A binder for the DUF4148 domain-containing protein from Variovorax faced a mixed chemical problem. The site offered a strand edge with backbone groups to satisfy, a greasy patch of methionines, and scattered charges that are costly to take out of water without a partner. Nobody measured binding here: both the structures and the outcomes were computed.

The target sequence was: MKHRLTVLFASLLMLAAPAFAQQPNFTLDQLKAFVALTPDAFRQQVKAQGFSYADKTVTDEVSMIEYEKMVDDQNIRLMKSTYVESRASENSVELALTDKAAFDRLVKEVRAAGYTPAEKGRIPGGETYQDFKRKTDVVRFVYPRKDSIPGRPSYTAVVSR

The starting 63-residue minibinder was: MTPAERVVYLLRQSRYRPVYVEVLEREPDPNDPSLPGRVIFKVYLEDGRVLPVERVADDEDDQ

In the model, the binder's first helix lay across the target's sheet, while its third strand paired with the sheet's edge.

## Variant 1

We began with L10Y and V56K. The binder's helical L10 rested on target T57, M64 and M79, while its V56 made backbone hydrogen bonds with target Y53 and K56. The pair was predicted to reduce affinity greatly, and no reliable complex emerged. Possibly tyrosine crowded the methionines, or target K56 repelled the new lysine.

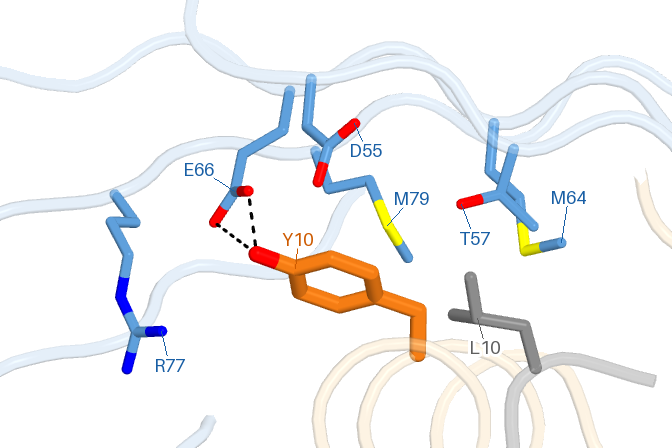
L10Y is shown near target M64 and M79, with the old side chain gray, the new one orange and target residues blue. Dashes in these pictures mark polar contacts in a single prediction; some don't hold up in repeat predictions, and the text doesn't count them.

## Variant 2

Next came R15V and E54Q. Binder loop residue R15 formed a salt bridge with target E90, close to target R87, and binder E54 paired its backbone with target V58. Relative to the start, predicted binding deteriorated sharply. The binder's placement became uncertain, leaving no contacts to explain why.

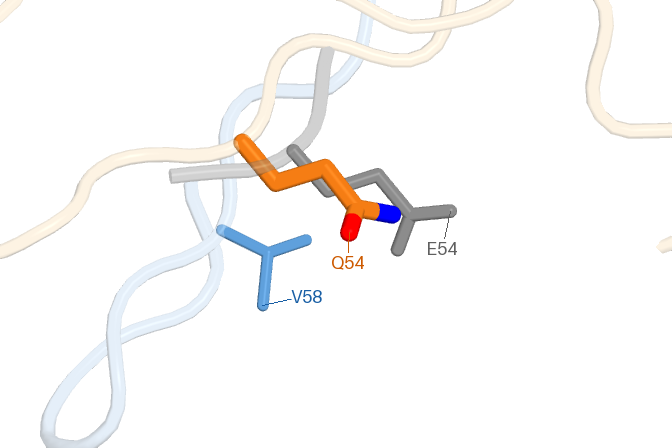
E54Q is shown beside target V58.

## Variant 3

R6H and Q13Y changed the helix, where R6 made a salt bridge with target E66 and Q13 hydrogen-bonded to target E94. Modelled affinity fell steeply, with no dependable pose. Histidine, shorter and mostly neutral, probably could not replace arginine, though the tyrosine may also have hurt.

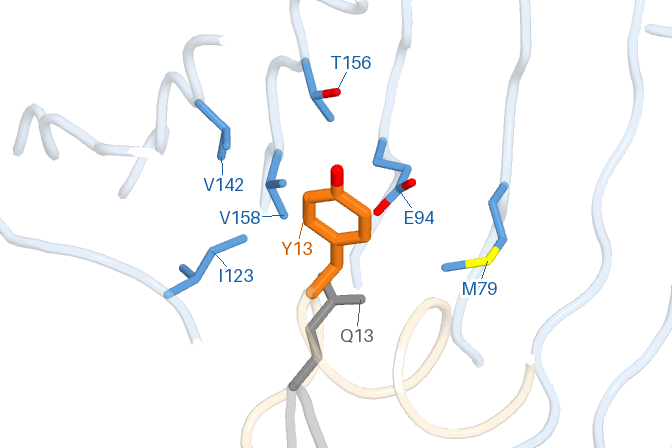
Q13Y is shown among target E94, I123 and T156.

## Variant 4

Y16R replaced a loop tyrosine that hydrogen-bonded to target T59 and D60, and V56D replaced the valine lying against target K56. This variant likely ranked far below the start and could not be placed confidently. Aspartate suits strands poorly, which may have disturbed the pairing.

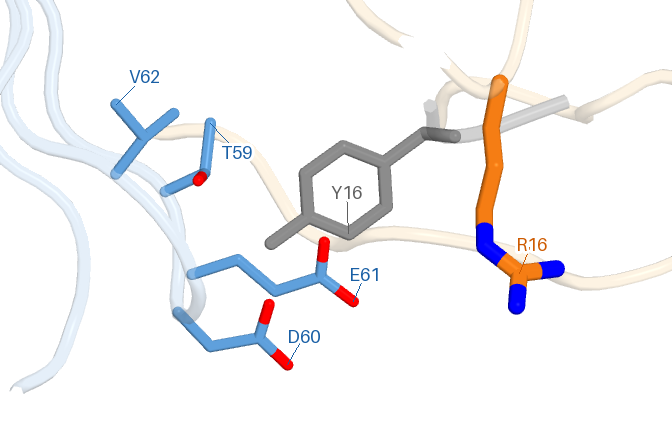
Y16R is shown near target T59, D60 and E61.

## Variant 5

L11A and A57I altered marginal contacts: helical L11 grazed target T59, and loop residue A57 brushed target Y53, A54 and D55. The binder was expected to bind much less tightly, and no clear pose remained. Such faint contacts did not explain the loss.

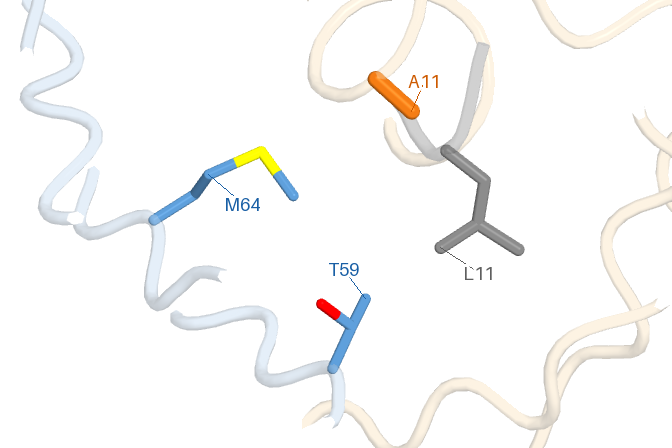
L11A is shown with target T59 and M64.

## Variant 6

R6Q removed the arginine paired with target E66, while S14W enlarged a helical serine hydrogen-bonded to target Y83 and R87. The computed effect was a large reduction in affinity, without a trustworthy complex. Lost charge or excess bulk could have been responsible.

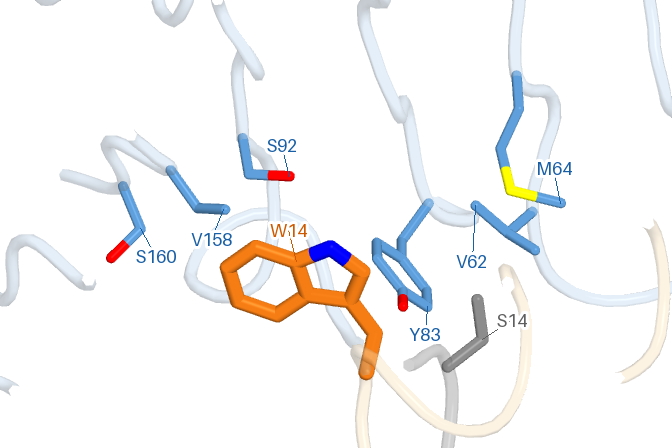
S14W is shown among target M64, Y83 and S92.

## Variant 7

Y16R returned with V56R, again changing the residues that met target T59 and D60 and target K56, respectively. Predicted binding worsened greatly, and the pose was unresolved. Both charges had now fared badly at binder position 56, suggesting a preference for strand-forming valine, although a second edit was always present.

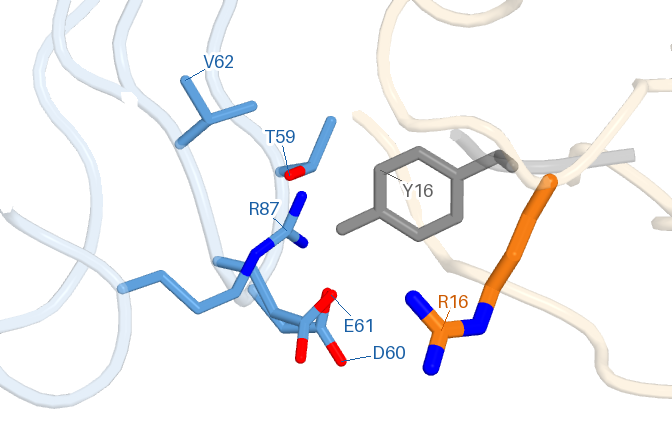
Y16R is laid onto the earlier design's pose near target D60, E61 and R87.

## Variant 8

V53S and E54D changed the pairing strand, where V53 leaned on target T59 and E54 bonded to the backbone of target V58. Computed affinity dropped sharply, with no convincing arrangement. Both replacements favor strands less, so they may have loosened this one. The start remained the best design so far.

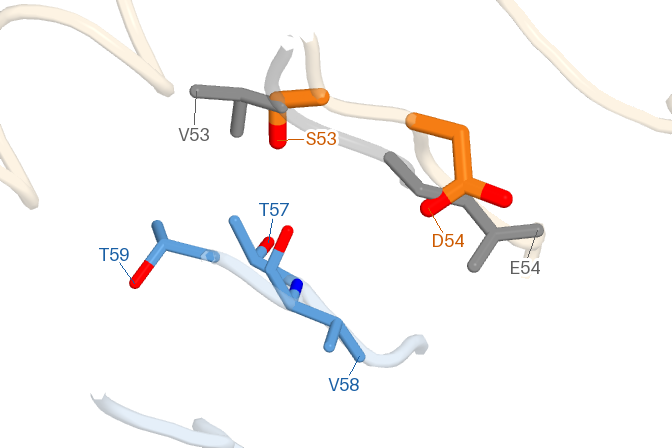
V53S and E54D are laid onto the earlier design's pose beside target T57, V58 and T59.

## Variant 9

On the same strand came P52N and R55Y. The proline had only skimmed target V58 and T59, and the arginine formed a salt bridge with target D55. This variant likely ranked far above the start, and both edits were carried forward.

Binder N52 hydrogen-bonded to target D60, including backbone to backbone. Proline lacks an amide hydrogen, so replacing it plausibly extended the strand pairing. Binder Y55 lay against target D55 and hydrogen-bonded to it, while binder R6 took over the salt bridge.

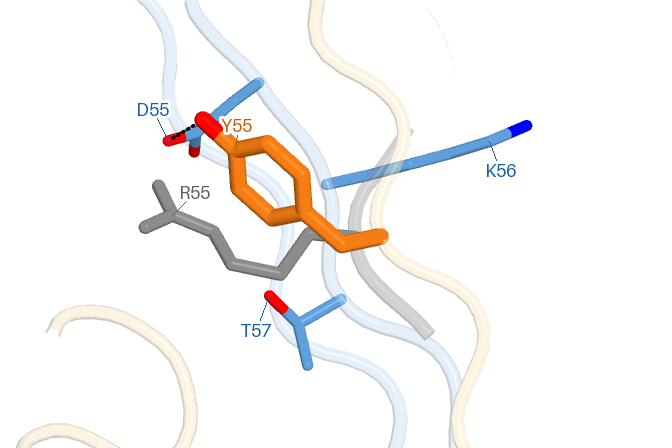
R55Y is shown beside target D55, K56 and T57.

## Variant 10

R49V and E54A replaced a strand arginine paired with target E61 and the glutamate opposite target V58. The binder was expected to bind far less tightly than the best design so far, and its position became uncertain. Losing the salt bridge or weakening the strand might account for that.

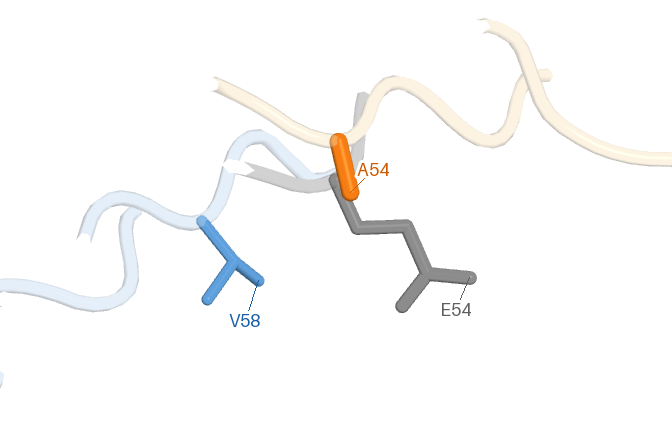
E54A is shown opposite target V58.

## Variant 11

Back on the helix were L10F and Q13R. The leucine sat on target M64 and M79, and the glutamine now scarcely reached target I123 and P124. The pair was predicted to reduce affinity.

Binder F10 kept both methionine contacts, and binder R13 gained a salt bridge with target E94. However, the binder's tail lost salt bridges with target R43 and K56, perhaps outweighing the local gains.

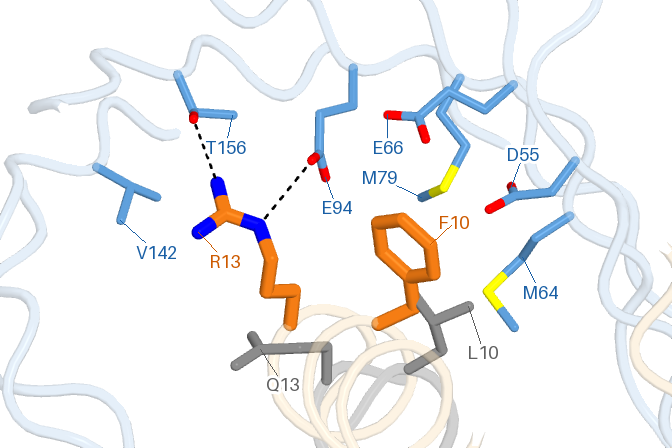
L10F and Q13R are shown with target M64, M79, E94 and T156.

## Variant 12

S14K and E60P followed. By now the serine only brushed target M64 and Y83, and the tail glutamate had no steady partner. Predicted binding improved, and both edits were kept.

Binder K14 lay along target M64, hydrogen-bonded to target S81 and formed a salt bridge with target E94. Its hydrocarbon stem and charged tip seemed suited to this mixed surface. Binder P60 settled against target Y53, so either edit could have helped.

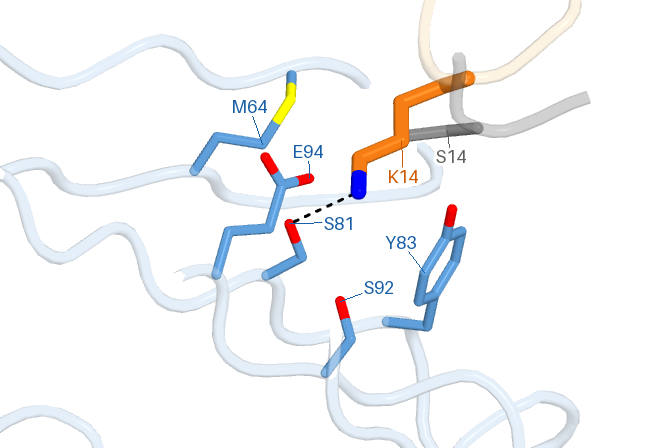
S14K is shown among target M64, S81 and E94.

## Variant 13

Y55R reversed an earlier edit, removing the tyrosine bonded to target D55, while D61W replaced a tail aspartate paired with target R43. Modelled affinity fell a long way.

Binder R55 regained its salt bridge, and binder W61 touched target R43, Y53 and K56. Yet the tail's salt bridges from position 61 to target R43 and from D59 to target K47 vanished. Added bulk may have been a poor trade for charge, though losing the tyrosine could also have mattered.

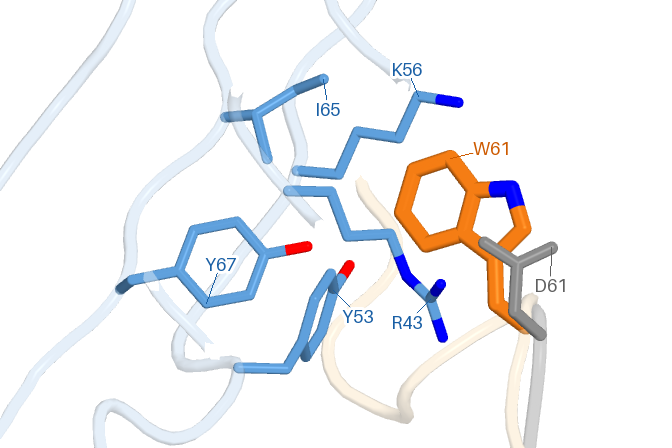
D61W is shown near target R43, Y53 and K56.

## Variant 14

R15G and D58Y changed loop residues: an arginine now close to the like-charged target R140, and an aspartate hardly touching target Y53. This variant likely ranked above the best design so far, and replaced it.

Binder G15 just grazed target P124, and binder Y58 made a backbone hydrogen bond to target Y53. On the helix, R12 gained contact with target G125, and Q13 with target I123 and E127. Relieving repulsion may have helped, but R15V had fared badly in an earlier pair, so the replacement, its partner edit or the background probably mattered too.

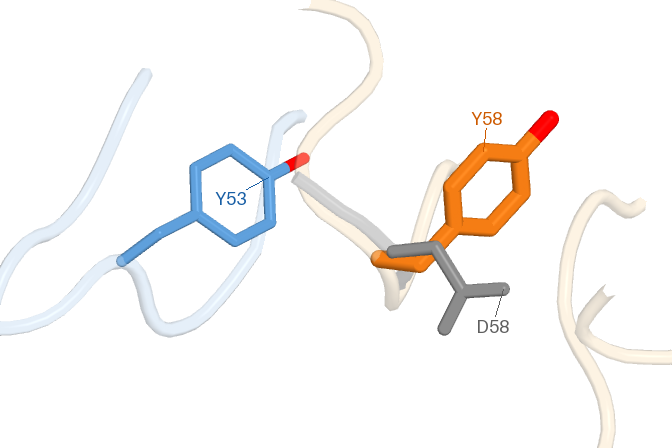
D58Y is shown beside target Y53.

## Variant 15

N52R and E54L changed the strand residues paired with target D60 and V58. The binder was expected to bind about as tightly, and neither edit was kept.

Binder L54 preserved the backbone pairing, while binder R52 lost the bonds to target D60. Perhaps removing proline had mattered more than adding asparagine, or leucine offset the loss.

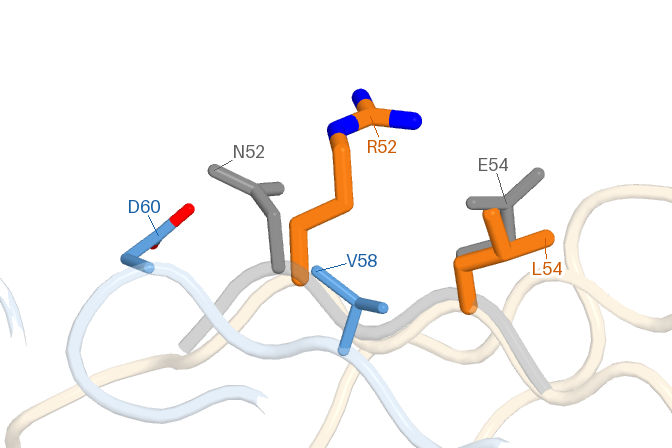
N52R and E54L are shown with target V58 and D60.

## Variant 16

D59E and P60E altered the tail, where both old residues rested on target Y53 and the aspartate also paired with target R43 and K47. The change was predicted to be roughly neutral for affinity and was not carried forward.

Binder E59 kept the same partners, and binder E60 exchanged the ring contact for a salt bridge with target K56, apparently an even trade.

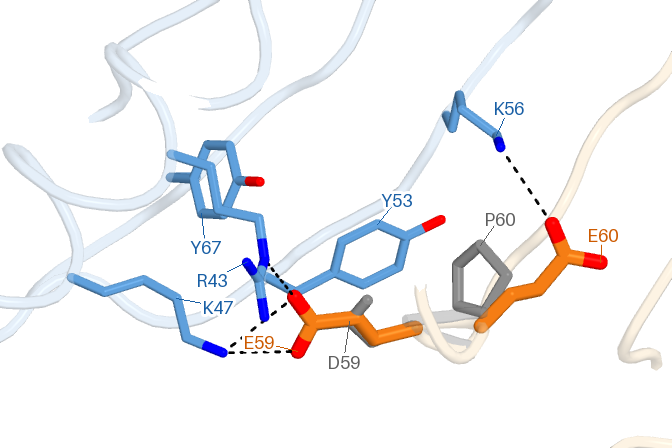
D59E and P60E are shown among target R43, K47, Y53 and K56.

## What the predictions favored

The best design overall carried S14K, R15G, P52N, R55Y, D58Y and E60P. Its interface was confidently modelled, and it was predicted to bind far better than the start.

Its sequence was: MTPAERVVYLLRQKGYRPVYVEVLEREPDPNDPSLPGRVIFKVYLEDGRVLNVEYVAYDPDDQ

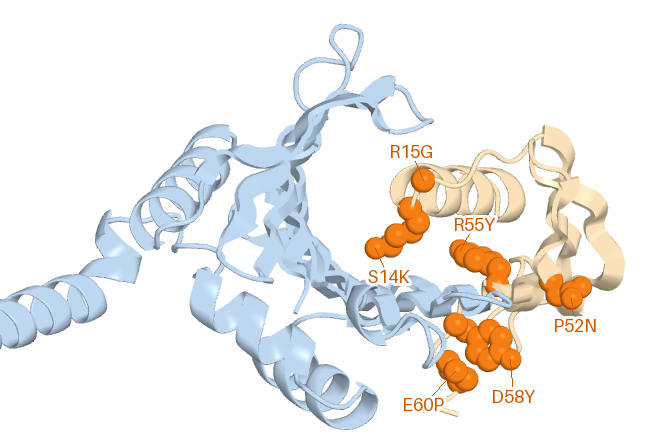
The final complex is shown with the target pale blue, the binder pale orange and the side chains that differ from the start as orange spheres.

Because edits came in pairs, preferences at single positions remained inferences. On the binder's helix, the predictions favored arginine at 6 for target D55 and E66, leucine at 10 for the methionines, glutamine at 13 for target E127, and lysine at 14 for target E94. Glycine at 15 and tyrosine at 16 suited the following loop.

They also favored an intact pairing strand from binder position 52 to 56, with no proline at 52, valines at 53 and 56, and tyrosine at 55. Flanking it, arginine at 49 met target E61, and acids at 59 and 61 suited the basic patch around target R43 and K47.

The changes to avoid, on these predictions, were aromatic bulk at binder positions 10, 13, 14 or 61, charge at 56, and weaker strand formers at 53 and 54.